# Fitting a helical minibinder against a histidine and its neighbouring loops

A histidine on a β-strand marks this binding site, with two arginines nearby, a patch of leucines and a loop of small, mostly polar residues. The target was a bacterial polymerase/histidinol phosphatase N-terminal domain-containing protein, and its partner was a 68-residue minibinder. All structures and binding outcomes here were computed, and none was measured.

Target sequence: MANVPHPLSEILLGVSSESCPNIMNFHCHTICSDGSLEPELLIAQASQRGLQHIAITDHHSTQAYHPMTEWLARRSNQGLPVPRLWSGLEISCLLKGCLVHVLALGFEVGHRALHTYNQNNSATGGSLQAKAVKEAIHEAGGLAVLAHPARYRVRHELLIDAAAELGFDAGEAWYDYDFQTNWHPTPFICEAIDDQLKGLGLMRTCGTDTHGFDLSGR

Starting binder: MTEAERARSFAILDELMELARRYAETQELEDDLKNIVNVHMSDVRKGKVTLADVEDAERMVKFQLGLI

Predicted starting complex, target first:
């Protein structure tokens, strides 16, 4: 039970359609899962671009965090600006029988509650259920976020309602469903998702879902 | 599980690999489902799952693909 607001919650209050990709990015991948960037190159690009906040959300792996944390410490010791790096993880799970992705943000890296979800593979059985994933994220001190709600076979309205009922903290409101080279949140659908999340009292995130070599795109 | 159940489990999982390749509407869904199938194959080899678990995965994967 969290009686103190999570530090990331205040940052998420500032998320808007203009936040990603140049100010904040809470959804991107390295070679530690299915992305193309080495961890150090990714965080160096984020730093060069002047991002204020970033999370790396590799599928079922936090391996990227060790080299990135060391890189950031060296750069900061030189007095150079760095983004704030939040822990991240992307976890596959079943919500309303639909295979969805959940982002864990701001958890304790290496926490034992997330061990099952940090094995470079999806979980199975009861551990694949969204409720179990959310409970594990919360035990690790993180926020549970429904990723790209409009990308699934089940309608986003139903998935967002279900996530709220299970006690998720947020949803990914600003996302490019058209996979454009020049990343831009998809009109209309992102606003609808943002409105539903607000109406349910959930926070909203944004991210490029980068898999290529350029953090300003997919 | 019995030898017959183990053989049946692998047959199901092999079929699911092919179904994901053929019917997933996006590369991302295909990759997700293949990962889940591969984890089940590993768990069958290790004795960590039952035939019933594999049959549950079969229904789940087919649902994601719109086949049921």

On the binder's second helix, Glu28 formed salt bridges with target Arg151 and Arg218, and both Glu28 and Asp32 hydrogen-bonded to the histidine, His101. Further along, this helix met the target loop around Asn121 and Thr124. The third helix covered target Leu94 and Gly97 through Leu99. Each round mutated the baseline, meaning the best design so far.

## The leucine patch and the polar loop

Round 1, I36Y in the second helix, was predicted to weaken binding. Isoleucine had rested against target Leu99, whereas tyrosine reached Leu128. Binder Met60 picked up Leu99, but Asn35 and His40 lost contacts with the polar loop, suggesting that the larger ring shifted the helix.

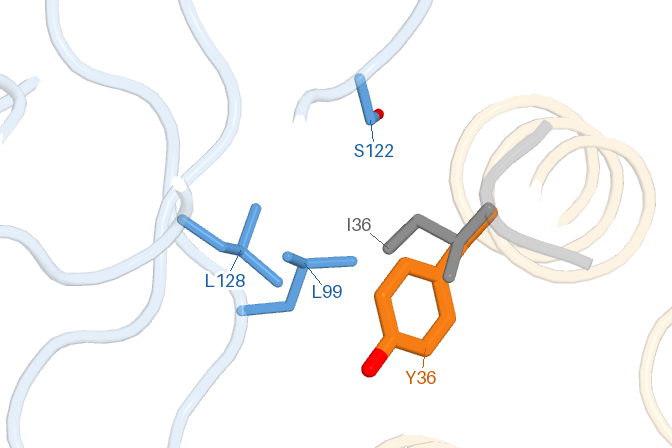
I36Y, with the old side chain in gray, the new one in orange, and target Leu99, Ser122 and Leu128 in blue. In every panel, a dashed line is a polar contact in that particular model; a bond that most other predictions lack is treated as absent in the text.

In round 2, L33W/G66Y scored far below the baseline. Binder Leu33 had only grazed target Leu99, as had the loop residue Gly66 with target Arg153. With large aromatics at both positions, the binder could not be placed reliably, so no contacts were available to explain the drop.

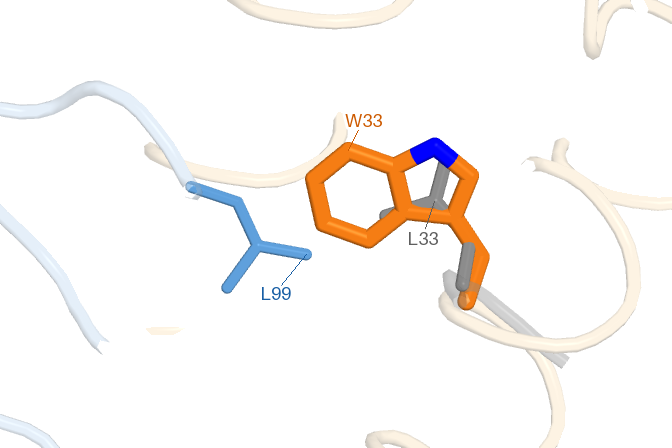
L33W beside target Leu99.

N35E/I36H, in round 3, left predicted binding about the same. Glu35 kept the hydrogen bond to the backbone of target Ser122 but gave up those to the Asn121 and Ser122 side chains. His36 traded target Leu99 for Leu128, as tyrosine had, so that switch alone probably did not explain round 1.

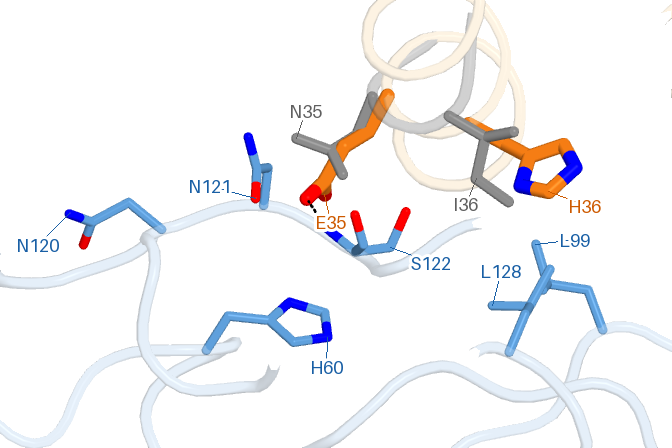
N35E/I36H among target Leu99, Asn121, Ser122 and Leu128.

Round 4 put Q64I into the third helix and scored level with the baseline. Glutamine's amide had hydrogen-bonded to the backbone of target Gly97 and Leu99. An isoleucine side chain cannot do that, but it nestled against Leu94 and Leu99, and this hydrophobic contact may have offset the loss.

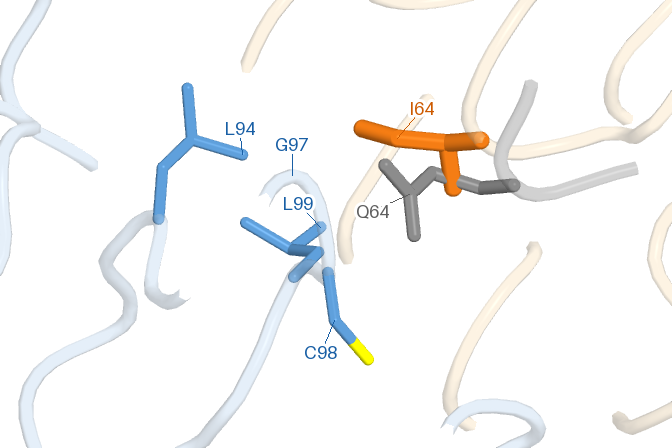
Q64I with target Leu94, Gly97, Cys98 and Leu99.

With N35Q in round 5, the modelled interface held steady. The longer amide still bonded to the side chain and backbone of target Ser122, while merely leaning on Asn121. The hydrogen bond to Asn121 therefore appeared dispensable.

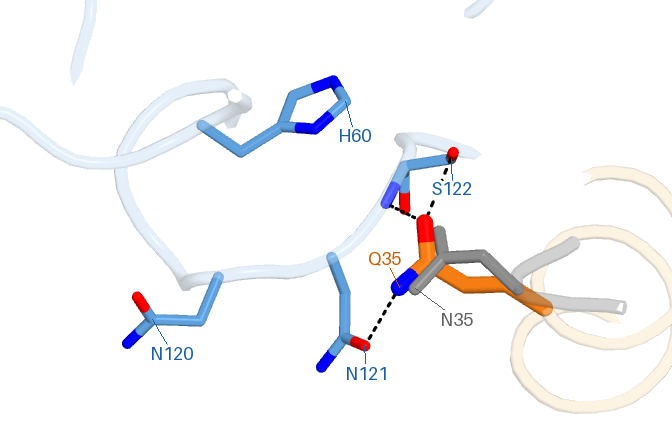
N35Q near target Asn120, Asn121 and Ser122.

Round 6 combined M60L/Q64F, and predicted binding was much weaker. Binder Met60 had lain against target Leu94, with Gln64 bonded to the nearby backbone. No dependable model of the new complex emerged. A rigid phenyl ring may have crowded the strand, though neither mutation was tested alone.

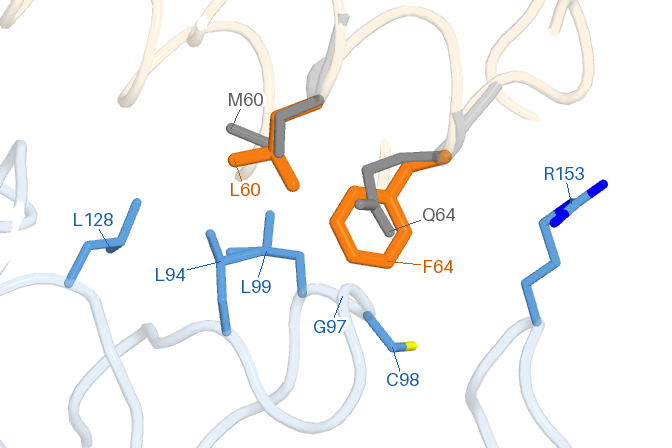
M60L/Q64F laid onto the earlier design's pose, near target Leu94, Gly97, Cys98 and Leu99.

V39Q/H40N made no appreciable difference to the score in round 7. Gln39 retained valine's contacts with target Asn121 and Thr124 and added a hydrogen bond to Asn121, while binder Asn35 lost its own bond to that residue. Asn40 touched Thr124 as histidine had. It looked like an even exchange, and the starting design remained the baseline.

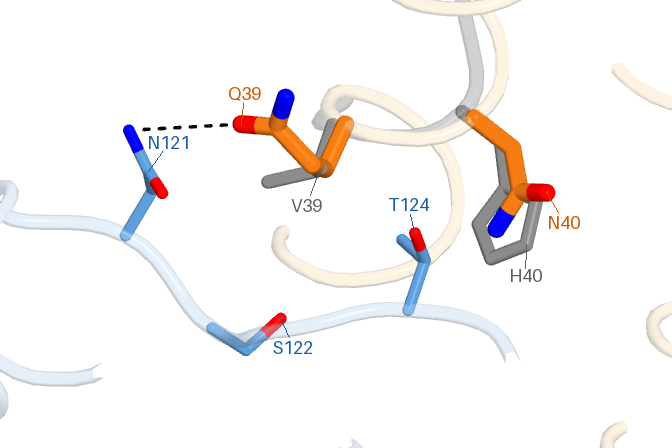
V39Q/H40N along target Asn121, Ser122 and Thr124.

## The histidine, its strand and the arginines

Round 8, D32H/F63W, was far inferior by the score. It replaced the carboxylate bonded to target His101 and enlarged the ring lying over target Gly97. The binder's position became uncertain, and either mutation could have been responsible.

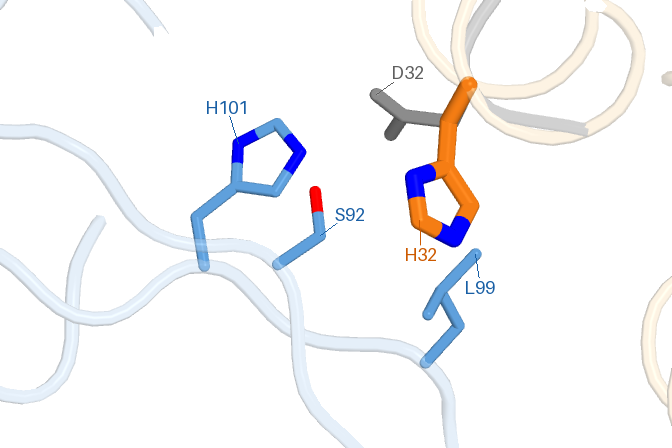
D32H laid onto the earlier design's pose, with target Ser92, Leu99 and His101.

D32N/Q64M, in round 9, was predicted to weaken binding greatly, again without a trustworthy bound structure. Asparagine preserves aspartate's size but removes the charge facing target His101. Methionine lacks the amide that had engaged the target backbone at Gly97 and Leu99.

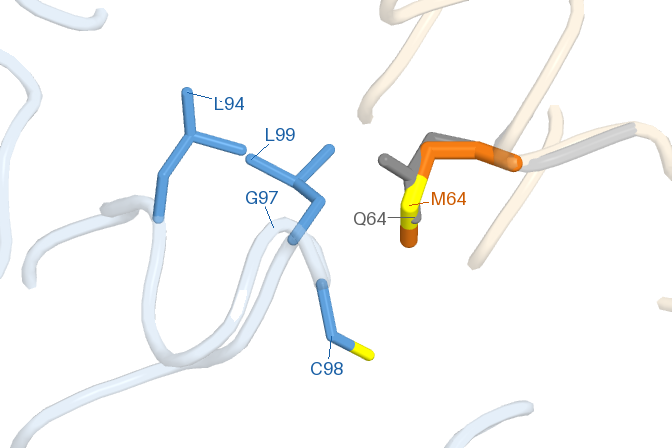
Q64M laid onto the earlier design's pose, with target Leu94, Gly97, Cys98 and Leu99.

Round 10 tested D32Y alone and scored far below the baseline. Exchanging the short, acidic partner of target His101 for a bulky, neutral ring was enough to leave the binder with no reliable placement. Position 32 evidently mattered, through size, charge or both.

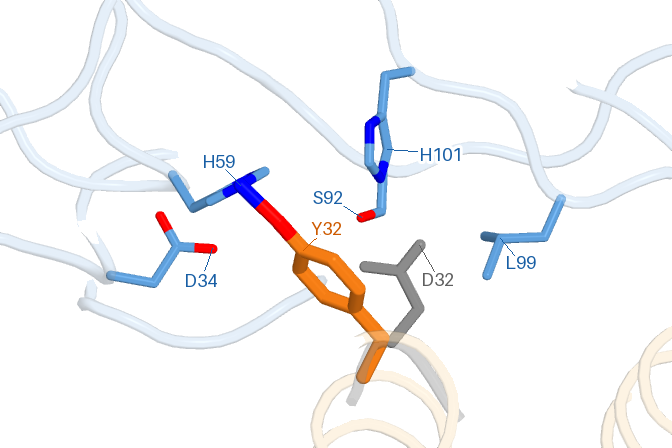
D32Y with target Asp34, His59, Ser92, Leu99 and His101.

Under E28D/H40R in round 11, the modelled interface deteriorated. Asp28 kept the salt bridges to target Arg151 and Arg218 and stayed near the like-charged Asp209, but no longer contacted His101. Arg40 still touched target Thr124, although binder Val39 let go of it. Aspartate's shorter reach was a plausible cause, but could not be separated from the effect of the arginine.

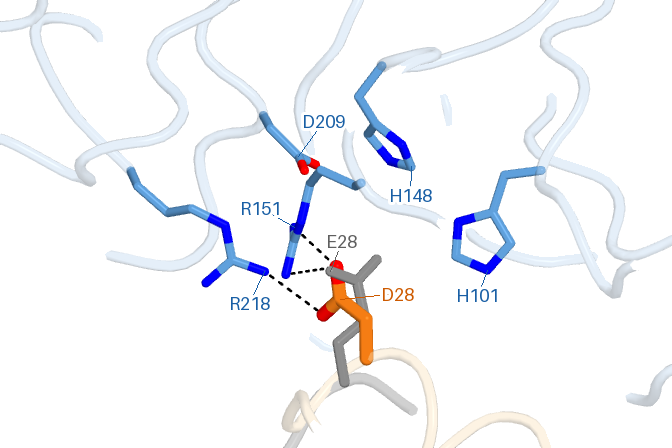
E28D among target His101, Arg151, Asp209 and Arg218.

Round 12 brought F63D/Q64F, and predicted binding fell sharply. A charge replaced the aromatic cover on target Gly97, and a ring replaced the backbone-bonding amide next door. As in the other variant carrying Phe64, the complex was too uncertain for its contacts to be read.

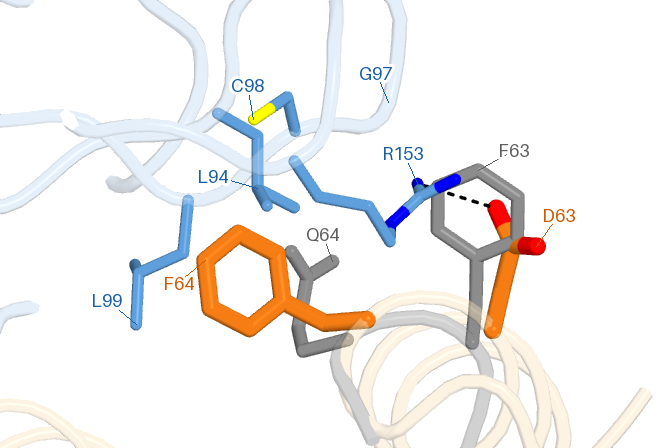
F63D/Q64F near target Leu94, Gly97, Leu99 and Arg153.

Q64N, in round 13, was predicted to strengthen binding greatly and became the baseline. Asparagine made the same hydrogen bonds as glutamine to the backbone of target Gly97 and Leu99. The gains appeared on the second helix, where Asp32 added a hydrogen bond to target Ser92 and Leu33 settled against target Leu99. An amide shorter by one methylene may have drawn the binder closer.

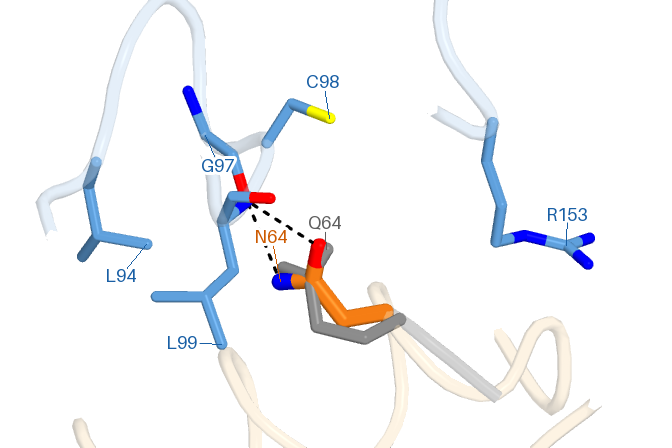
Q64N with target Leu94, Gly97, Cys98 and Leu99.

In round 14, D32N/F63L scored far below this new baseline. Asp32 had bonded to target Ser92 and His101 while pressing against Leu99 and His101, but Asn32 kept only the His101 hydrogen bond. Leu63 still covered target Gly97. The lost contacts pointed toward position 32, although removing the aromatic ring may also have contributed.

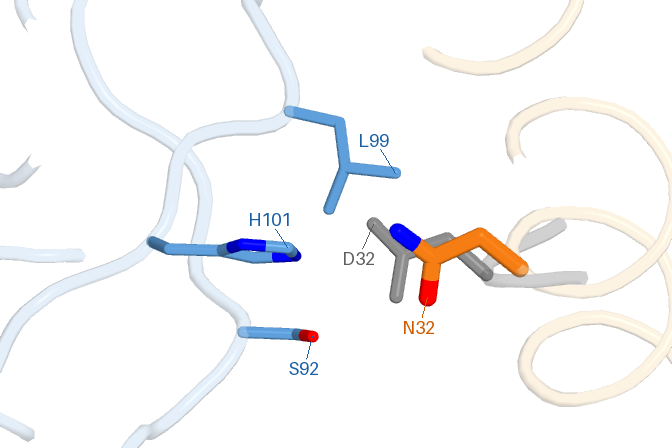
D32N facing target Ser92, Leu99 and His101.

Round 15, D43Q/N64M, left predicted binding essentially unchanged and was not carried forward. Gln43 lost aspartate's hydrogen bond to target Thr124, and Met64 touched Cys98 and Leu99 without bonding to the backbone. New hydrophobic contacts, from binder Ile36 to target Leu128 and from Met60 to Leu99, may have compensated. Methionine's tolerance here also made D32N the likelier culprit in round 9.

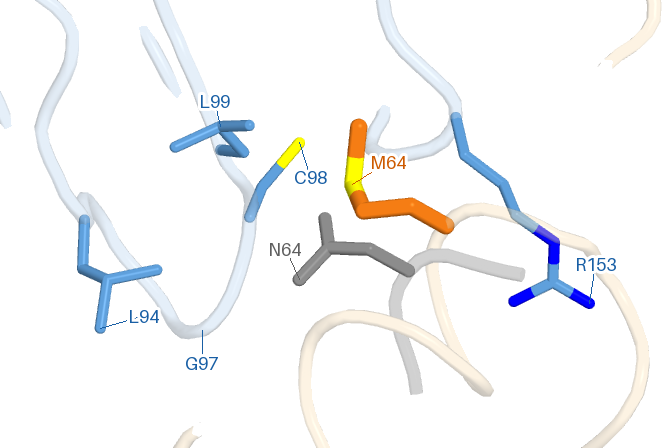
N64M beside target Leu94, Gly97, Cys98 and Leu99.

## The loop around target Thr124

With E18A/V39S in round 16, the modelled interface improved greatly, and both mutations joined Asn64 in the baseline. Valine had rested on target Asn121 and Thr124, whereas the small, polar serine hydrogen-bonded to the backbone of Ser122. Binder His40 gained a bond to the backbone of target Gly125, Ile36 reached Leu128 and Asp43 pressed against Thr124, although Asn35 lost bonds to Asn121 and Ser122. Serine may have let the helix sit more snugly. Position 18, in the first helix, had no lasting target contact before or after, but helix-favoring alanine could have helped indirectly.

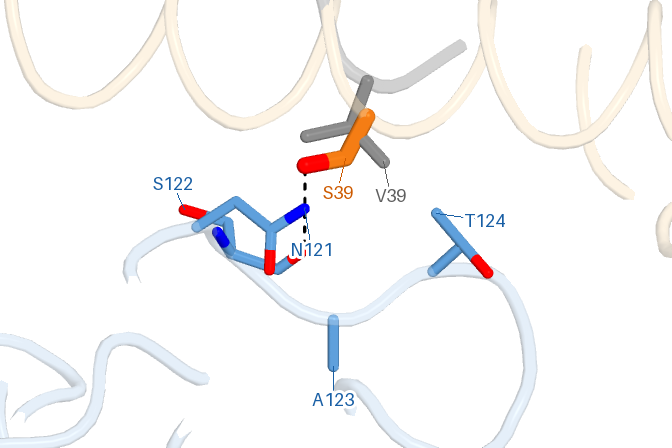
V39S against target Asn121, Ser122, Ala123 and Thr124.

L33F/D43E was far inferior by the score in round 17. Phe33 still met target Leu99, and Glu43 touched Thr124 but lost the hydrogen bond. Binder Ile36 parted from target Leu128, and His40 and Asp53 lost their contacts with Gly125. One or both larger side chains may have pushed the binder away from the loop.

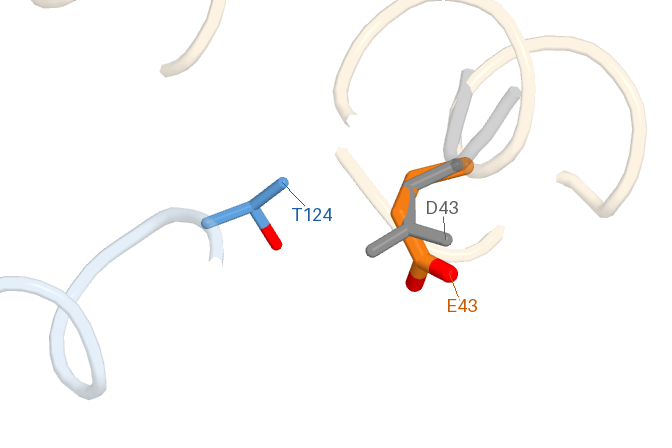
D43E next to target Thr124.

In round 18, H40L/D53T gave weaker predicted binding. Leu40 stayed against target Thr124, but its hydrocarbon side chain could not replace histidine's bond to the Gly125 backbone. On the third helix, Thr53 lost aspartate's contact with that same glycine. Either loss could have accounted for the decline.

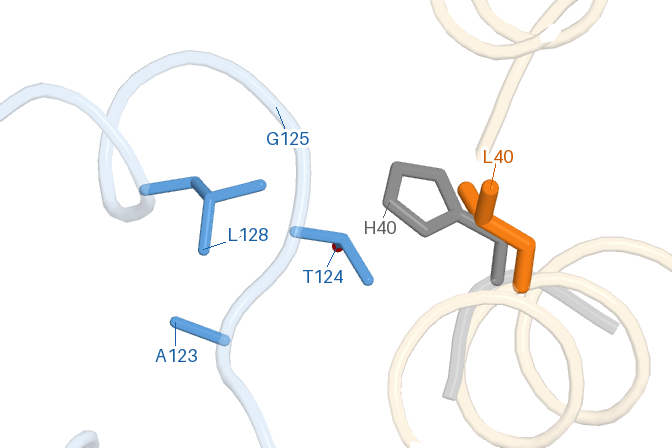
H40L near target Ala123, Thr124, Gly125 and Leu128.

## The interface as a whole

The best design came from round 16. It carried E18A/V39S/Q64N, scored far above the start and had a confidently predicted interface.

Final binder: MTEAERARSFAILDELMALARRYAETQELEDDLKNIVNSHMSDVRKGKVTLADVEDAERMVKFNLGLI

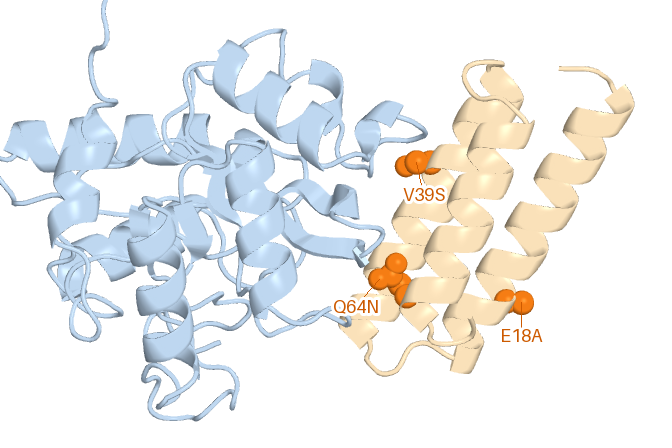
The final complex, with the target in pale blue, the binder in pale orange and the side chains that differ from the start as orange spheres.

The predictions favored acidic binder residues facing the target's histidine and arginines. Asp32, bonded to Ser92 and His101, had the clearest support, since every variant that replaced it scored far lower. Glu28 supplied the salt bridges to Arg151 and Arg218.

Against the target's backbone, short polar side chains were favored: Asn64 at Gly97 and Leu99, and probably Ser39 at Ser122. Isoleucine and methionine were each tolerated at position 64 in the variants tried, without a gain. Binder His40, Asp43 and Asp53 held the loop at Thr124 and Gly125, while position 35 accepted other polar residues. Binder Leu33, Ile36 and Met60 gave the leucine patch nonaromatic, hydrophobic partners, and Phe63 covered target Gly97 and Val154.

The predictions argued against removing the charge at binder position 32 and against tyrosine at 32 or 36. Aromatics at 33 or 64 and replacements for Phe63 also accompanied much weaker predicted binding, though always alongside a second mutation.